# An antibody Fv against a SAUR family protein

The target was a SAUR family protein from the flowering plant group Pentapetalae. Its binding site consisted largely of loops, with a few helical residues and a lysine on a strand.

Target sequence: MAKKEEAAGGRRRAPKGHFVVYVGNEMKRFVVPISYLHNPMFQQLLNNAADEYGYSNQNGIVLPCDVSTFNSLISFLGNN

Starting Fv: VH: QITLKESGPTLVKPTQTLTLTCTFSGFSLSDIKVGVSWIRQPPGKALEWLASIFAGRRKTYNPSLKSRLTVTKDTSKNQVVLTMTNMDPVDTATYYCARRGKPDSVYWGQGTLVTVSS VL: DIQMTQSPSSLSTSVGDRVTITCRASQDISDNLAWYQQKPGKAPKLLIYDADNLASGVASRFSGSGSGTDFTFTISSLQPEDVATYFCQQSYYDTRTFGQGTKLEIK

Modelled complex:
Amino acid sequence: MAKKEEAAGGRRRAPKGHFVVYVGNEMKRFVVPISYLHNPMFQQLLNNAADEYGYSNQNGIVLPCDVSTFNSLISFLGNN
Amino acid sequence: QITLKESGPTLVKPTQTLTLTCTFSGFSLSDIKVGVSWIRQPPGKALEWLASIFAGRRKTYNPSLKSRLTVTKDTSKNQVVLTMTNMDPVDTATYYCARRGKPDSVYWGQGTLVTVSS
Amino acid sequence: DIQMTQSPSSLSTSVGDRVTITCRASQDISDNLAWYQQKPGKAPKLLIYDADNLASGVASRFSGSGSGTDFTFTISSLQPEDVATYFCQQSYYDTRTFGQGTKLEIK
Repeated sequence: MAKKEEAAGGRRRAPKGHFVVYVGNEMKRFVVPISYLHNPMFQQLLNNAADEYGYSNQNGIVLPCDVSTFNSLISFLGNN
Repeated sequence: QITLKESGPTLVKPTQTLTLTCTFSGFSLSDIKVGVSWIRQPPGKALEWLASIFAGRRKTYNPSLKSRLTVTKDTSKNQVVLTMTNMDPVDTATYYCARRGKPDSVYWGQGTLVTVSS
Repeated sequence: DIQMTQSPSSLSTSVGDRVTITCRASQDISDNLAWYQQKPGKAPKLLIYDADNLASGVASRFSGSGSGTDFTFTISSLQPEDVATYFCQQSYYDTRTFGQGTKLEIK
């Protein structure tokens, strides 16, 4: 299940089996399970991000949606 | 290090179009994770978000004002431009640009007061 | 249409006192709320993000709490330099909304 990362200092590495995405105008950091990469809806969001931003970025993946939209998706994935 | 500066006219007549420029130092707009927002504040009143533009072509606008607003960027000049049509005295405000970075920091320009008066 | 309502609109208290300001969102925004400090003639300064996280370089006497619709901002011991107007802002939707502000003064 995706979790908001604690904001206390320093860079955070994702736990094993997880990766980092950034969402919304504030670039809110989410740590999500690698298993989400198998979900077609999540893959579509990643493809949209690649089309918009490309994959050559320095840290994590930036998603082209607001936090409310992302939360709806991760709630769906976490319940199903 | 990272700085933002708003520039443009300080006096605008009713019905005219306002064009404001936000110029950045210490980072490049070609960096794909940079988002920039325009916010205004009438004297003594609340902050009001106007528009945001992101590294890609994604733009978002305040729905109540979106027919009057256009935000664009010029990465070669390290600038973001806000255009607001049909200005009215109620639009008198200090206009800020602000950059979103990581969740723990926001960089604001100093603001520019725009007075709309005959 | 998300409204952010702060209480109180103004507050006058003494150095060393505990200050509490509240912010209510008209819709559930989870923890997606920020608190800003603004001094006259200056741009806002971020103090708290995601309801309860201290922004970079912000003094530990500032704190925030809450989730959903009800949020609280606290200064544990008021200092003279804390005289300012304080704003909450939601970050759940791209359509940003700020509270109307709370003006804090020292008696």

All structures and binding outcomes described here came from computational prediction, and none was measured. Residues are numbered sequentially along each chain, not by an antibody scheme. Binder residues carry the label VH or VL, and all others belong to the target. Each mutant was compared with the parent sequence, meaning the best design up to that point.

## The CDR3 loops and CDR-H1

The first mutant combined VH K102W with VL Y92K. VH Lys102, in CDR-H3, had no consistent partner, whereas VL Tyr92, in CDR-L3, lay against target Val67 and Ser68 and shared a main-chain hydrogen bond with Ser68. Predicted affinity fell sharply, and the Fv could not be placed reliably on the target. Loss of the tyrosine's packing was a plausible cause, but the two mutations could not be judged separately.

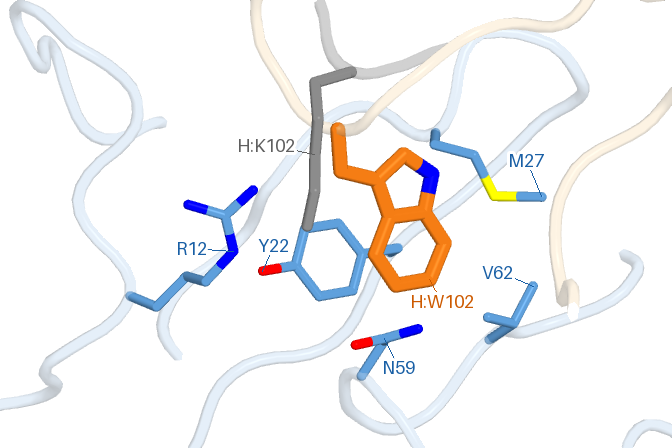
VH K102W is shown with target Tyr22, Met27 and Val62, with the old side chain in gray, the new one in orange and target residues in blue. These views use one predicted model apiece and draw its polar contacts as dashes; the text goes by what most predictions agree on, which may be fewer bonds.

VL S91R replaced a CDR-L3 serine that rested against target Glu26. Computed binding went down steeply. No dependable model of the complex emerged, so the contacts could not explain why an arginine beside a glutamate fared so poorly in this background.

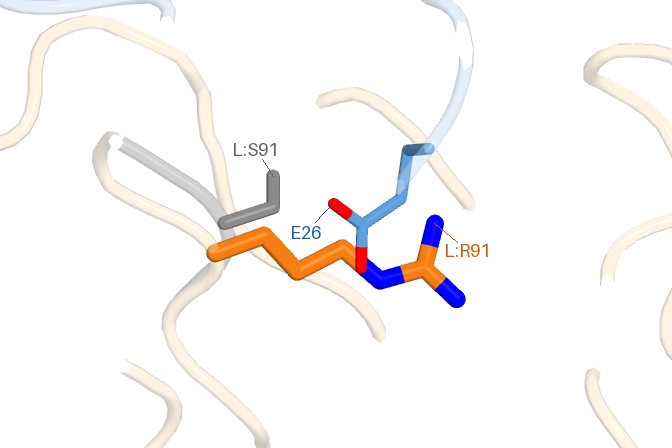
VL S91R, overlaid on the parent's pose, is shown beside target Glu26.

VH K33G removed a CDR-H1 side chain that leaned on target Val62. Predicted affinity rose, and this mutant became the parent sequence. The glycine only grazed Asn25, Met27 and Val62, but neighboring VH Ile32 now packed against Val62. VH Arg57 also gained packing with Glu52 and a hydrogen bond to the Asp51 backbone. Removing the long, charged lysine probably let the heavy-chain loops settle and gave the valine a more suitable hydrophobic partner.

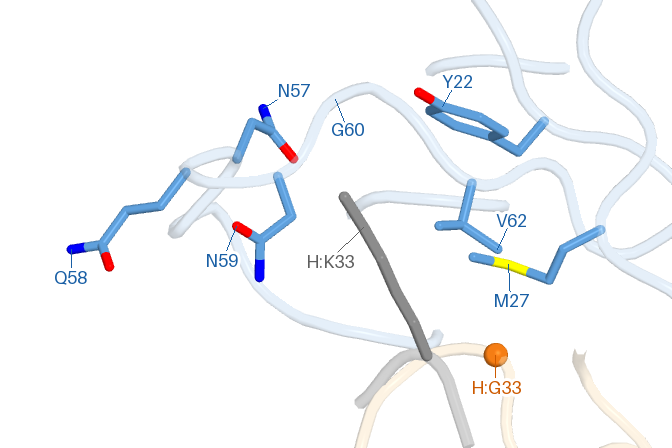
VH K33G is shown with target residues including Met27, Asn59 and Val62.

VH I32R was next paired with VL S91W. The isoleucine sat against target Tyr53 and Val62, while the serine now made only slight contact with Glu26 and Val67. Predicted affinity was far lower, with no well-defined binding mode. A charge on the hydrophobic patch or a rigid indole near Glu26 could each have been responsible.

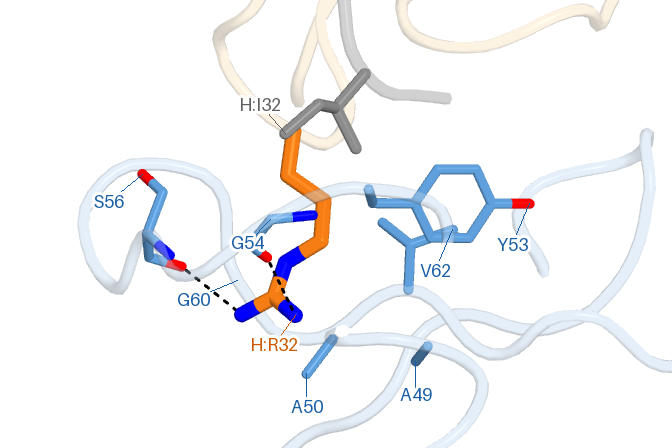
VH I32R is shown with target residues including Ala50, Tyr53 and Val62.

## Around target Glu26 and Lys28

VH R100T altered a CDR-H3 arginine that formed a salt bridge with target Glu26. Computed binding went down. The threonine merely brushed Asn25, and VH Arg58 lost its packing against Pro64. Fresh light-chain contacts with Asn25, Glu26 and Lys28 did not make up the difference, which suggested that the arginine's reach and positive charge mattered.

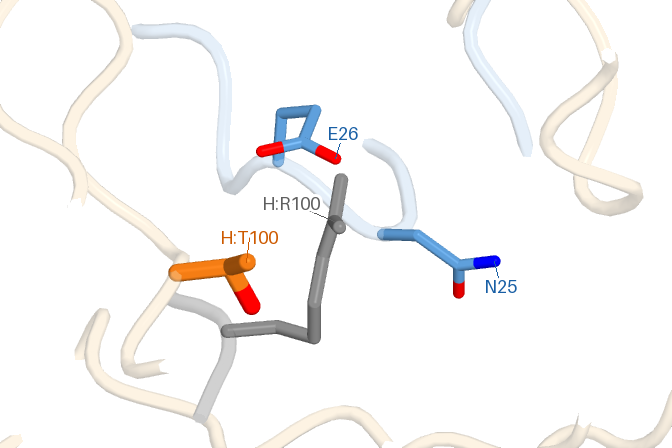
VH R100T is shown with target Asn25 and Glu26.

VL S91R was then made in the parent sequence carrying VH K33G, where the serine lightly touched target Glu26 and Val67. Predicted affinity again dropped by a wide margin, and the complex could not be modelled with confidence. Evidently the CDR-H1 glycine was not enough to accommodate this arginine.

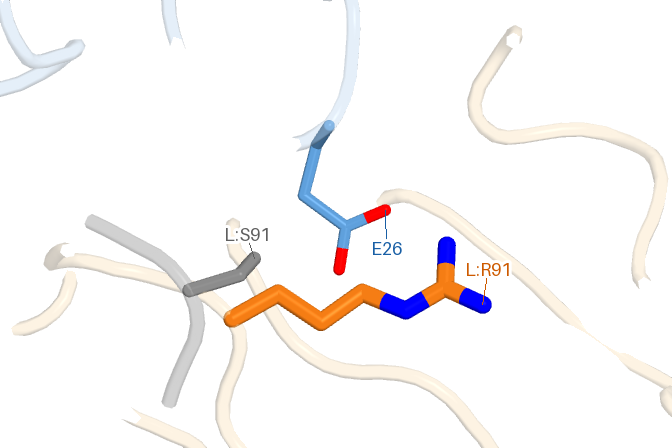
VL S91R is shown next to target Glu26.

VL N32W exchanged a CDR-L1 asparagine that was hydrogen-bonded to target Lys28. The mutation was expected to reduce affinity greatly, and it left the orientation of the Fv uncertain. Tryptophan has no side-chain oxygen to accept a hydrogen bond from lysine, and its bulk may also have crowded the site.

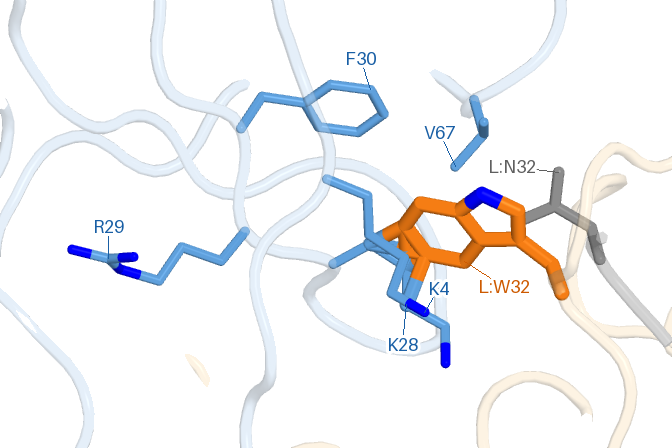
VL N32W is shown with target Lys4, Lys28, Arg29, Phe30 and Val67.

## The light-chain contacts and CDR-H2

VL D50E/Y92A changed two contacts at once. The aspartate, in CDR-L2, lay against target Lys28 in a salt bridge, and the tyrosine held Val67 and Ser68 through packing and main-chain hydrogen bonds. Computed binding went down markedly, and no reliable complex was obtained. The longer acid may have misplaced its charge, or alanine may have offered too little packing surface; neither effect was isolated.

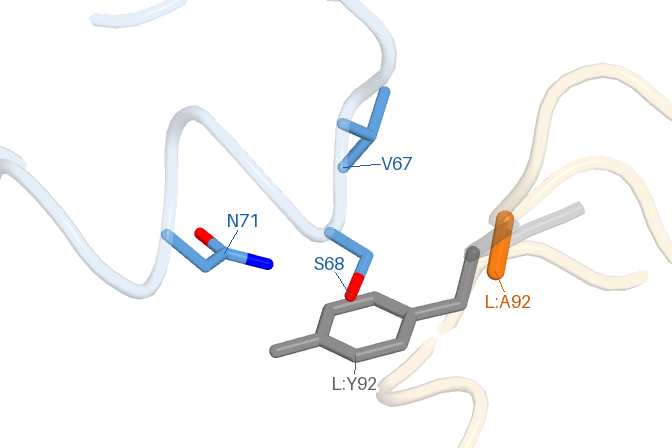
VL Y92A is shown with target Val67, Ser68 and Asn71.

VH F54R/R57K lay in CDR-H2. The phenylalanine covered target Asn25, while the arginine engaged Glu52 through packing, a backbone hydrogen bond and a salt bridge, and also bonded to the Asp51 backbone. Predicted affinity was lower. VH Arg54 kept contact with Asn25 and formed hydrogen bonds to it and to the Gly24 backbone. VH Lys57 stayed against Glu52 but lacked both the salt bridge and the bond to Asp51. Lysine may have been a poor substitute for the branched guanidinium group, although loss of the aromatic ring could also have contributed.

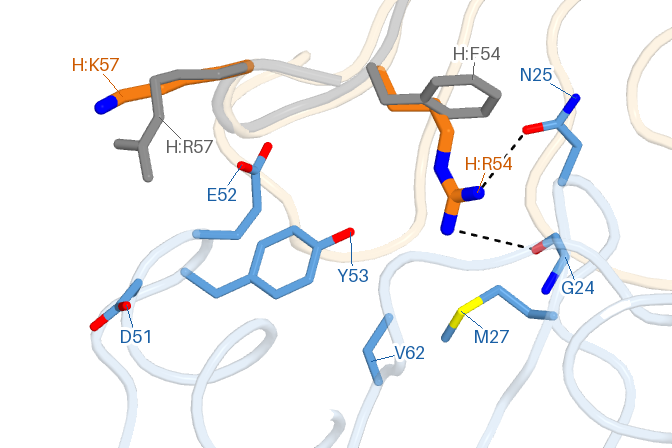
VH F54R/R57K is shown with target residues including Gly24, Asn25, Asp51 and Glu52.

VL N32I replaced the asparagine that hydrogen-bonded to target Lys28 with a nonpolar residue of similar size. Predicted affinity fell. Isoleucine touched Lys28 without bonding to it, and a main-chain hydrogen bond between VH Gly101 and Asn25 disappeared. Together with the tryptophan mutant, this pointed to a preference for a polar acceptor at VL position 32.

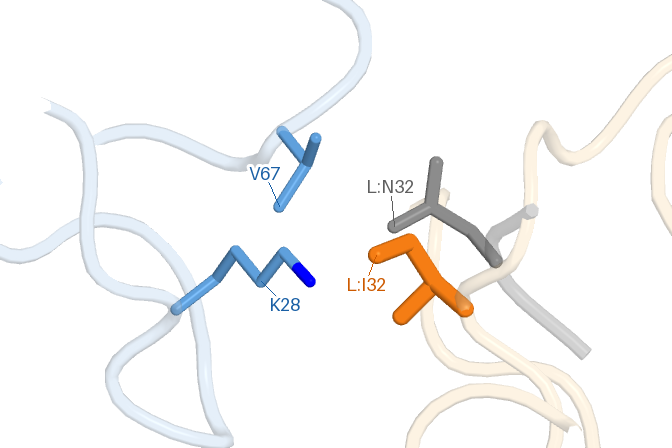
VL N32I is shown with target Lys28 and Val67.

VL D31E lengthened a CDR-L1 aspartate that rested on target Lys4 and formed salt bridges with both Lys4 and Lys28. This mutation was expected to reduce affinity. Glutamate kept the same interactions, so the contacts did not account for the result. One possibility was the greater cost of ordering a more flexible side chain.

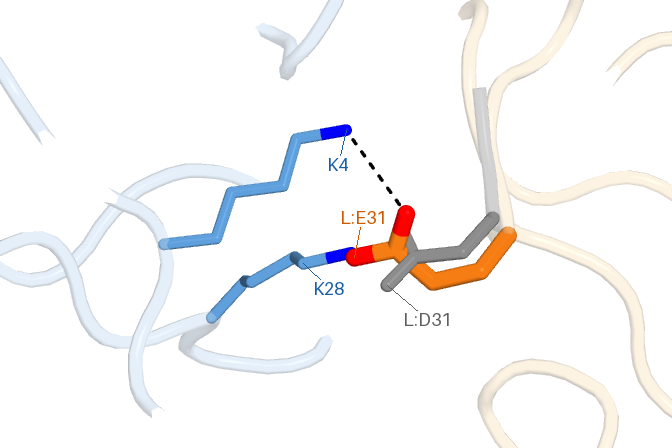
VL D31E is shown with target Lys4 and Lys28.

## CDR-L3 and its heavy-chain neighbors

VH R100F was combined with VL Y92F. The arginine was paired with target Glu26, and the tyrosine lay along Val67 and Ser68. Computed binding went down. VL Phe92 preserved the tyrosine's contacts, whereas VH Phe100 touched Glu26 without balancing its charge. The salt bridge to Glu52 also passed from VH Arg57 to VH Arg58. Given the result for VH R100T, the lost ion pair with Glu26 was the likelier cause, though a role for the tyrosine hydroxyl was not excluded.

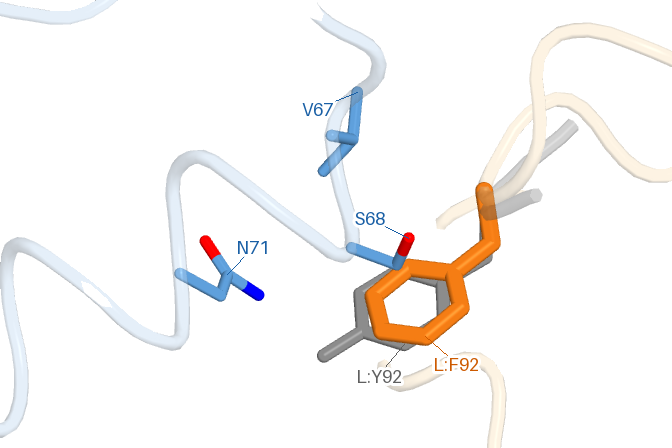
VL Y92F is shown with target Val67, Ser68 and Asn71.

VL Y93T shortened a CDR-L3 residue that lay against target Ser68. Predicted affinity was higher, and the mutation joined VH K33G in the parent sequence. Threonine made only glancing contact with Asp66 and Ser68. Elsewhere, VH Ser37 gained a hydrogen bond to Asn25 and VH Arg100 packed against Glu26, while VL Arg96 lost its packing with Asn25. The benefit was probably indirect, with the smaller residue allowing the Fv to sit differently on that target loop.

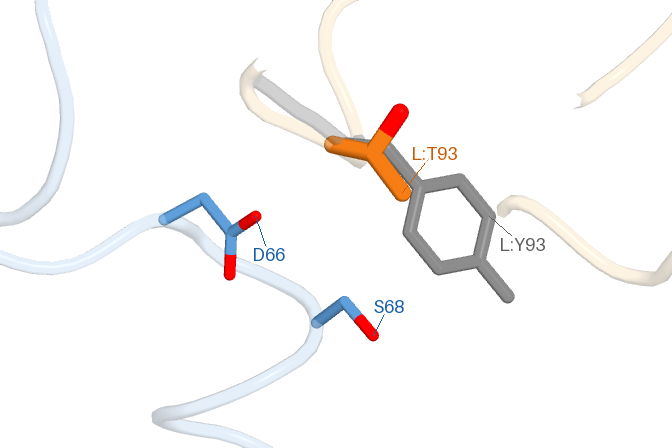
VL Y93T is shown with target Asp66 and Ser68.

VH G35A was introduced together with VL S91R. The glycine, in CDR-H1, was just within reach of target Asn25, as the serine was of Glu26 and Val67. Predicted affinity rose, and both mutations were carried forward. VL Arg91 lay against Glu26 and formed a salt bridge with it, while the alanine still only skimmed Asn25. VH Ser52 replaced VH Ser37 as a hydrogen-bond partner of Asn25, VL Arg96 regained its packing there, and VH Arg100 gave up its packing with Glu26 but kept the salt bridge.

The added ion pair plausibly helped, yet VL S91R alone had twice lowered predicted affinity severely. Its effect therefore seemed to depend on VH G35A, the inherited VL Y93T, or both.

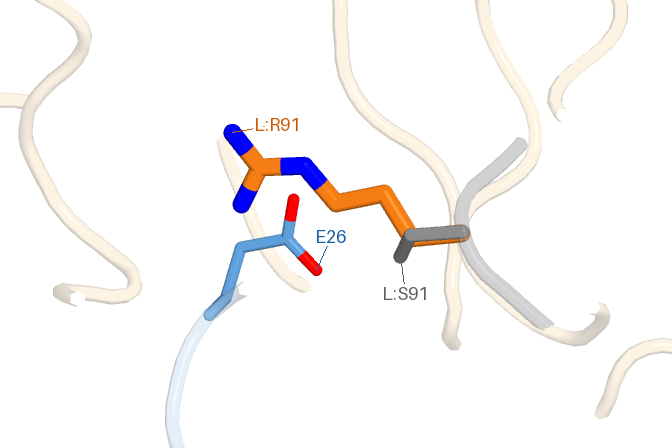
VL S91R is shown with target Glu26.

VL D50P/Y92Q replaced the aspartate paired with target Lys28 and the tyrosine that now contacted Asn71 as well as Val67 and Ser68. Predicted affinity fell steeply, and no trustworthy bound arrangement was found. Proline removed a charge and may have distorted CDR-L2, while glutamine removed an aromatic surface. Either could have explained the loss.

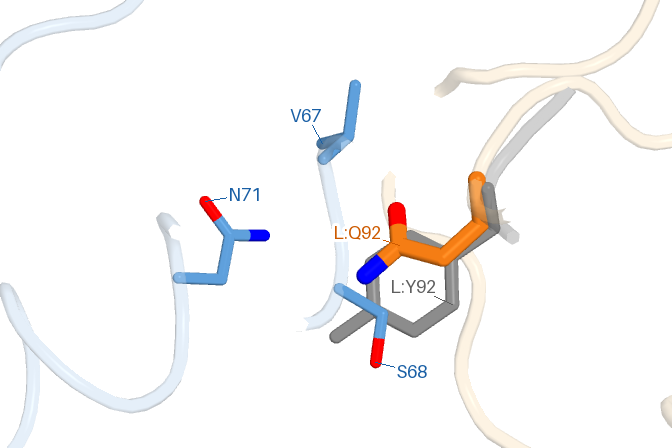
VL Y92Q, overlaid on the parent's pose, is shown with target Val67, Ser68 and Asn71.

## The interface as a whole

The best design of the series carried VH K33G/G35A and VL S91R/Y93T. Its predicted binding ranked far above that of the starting Fv, and its interface was modelled with moderate confidence.

Final Fv: VH: QITLKESGPTLVKPTQTLTLTCTFSGFSLSDIGVAVSWIRQPPGKALEWLASIFAGRRKTYNPSLKSRLTVTKDTSKNQVVLTMTNMDPVDTATYYCARRGKPDSVYWGQGTLVTVSS VL: DIQMTQSPSSLSTSVGDRVTITCRASQDISDNLAWYQQKPGKAPKLLIYDADNLASGVASRFSGSGSGTDFTFTISSLQPEDVATYFCQQRYTDTRTFGQGTKLEIK

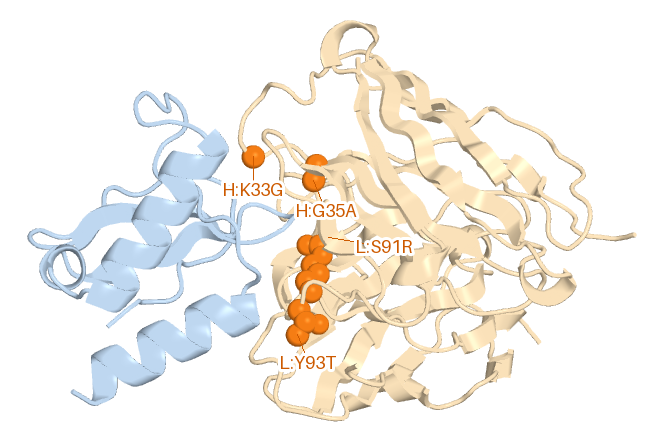
The final complex is shown with the target in pale blue, the Fv in pale orange and side chains that differ from the start as orange spheres.

The predictions favored a binder that matched the target's charges locally. Target Glu26 was met by arginines at VH 100, VL 91 and VL 96, and Glu52 by VH Arg57. Target Lys28 was best served by short, oxygen-bearing side chains, namely VL Asp31, VL Asn32 and VL Asp50, the first of which also reached Lys4. Around these pairs, the favored packing residues were VH Ile32 against Tyr53 and Val62, VH Phe54 against Asn25, and VL Tyr92 against Val67, Ser68 and Asn71. Main-chain hydrogen bonds from CDR-H3 to Asn25 and Glu26 completed the central contact.

The predictions also favored small residues at VH 33 and VL 93, and accepted VL Arg91 only in the design that also had VH Ala35 and VL Thr93. They disfavored uncharged residues at VH 100, hydrophobic residues at VL 32 and a longer acid at VL 31. Every mutant lacking an aromatic ring at VL 92 had far lower predicted affinity, which argued for keeping that ring, although each also carried a second mutation.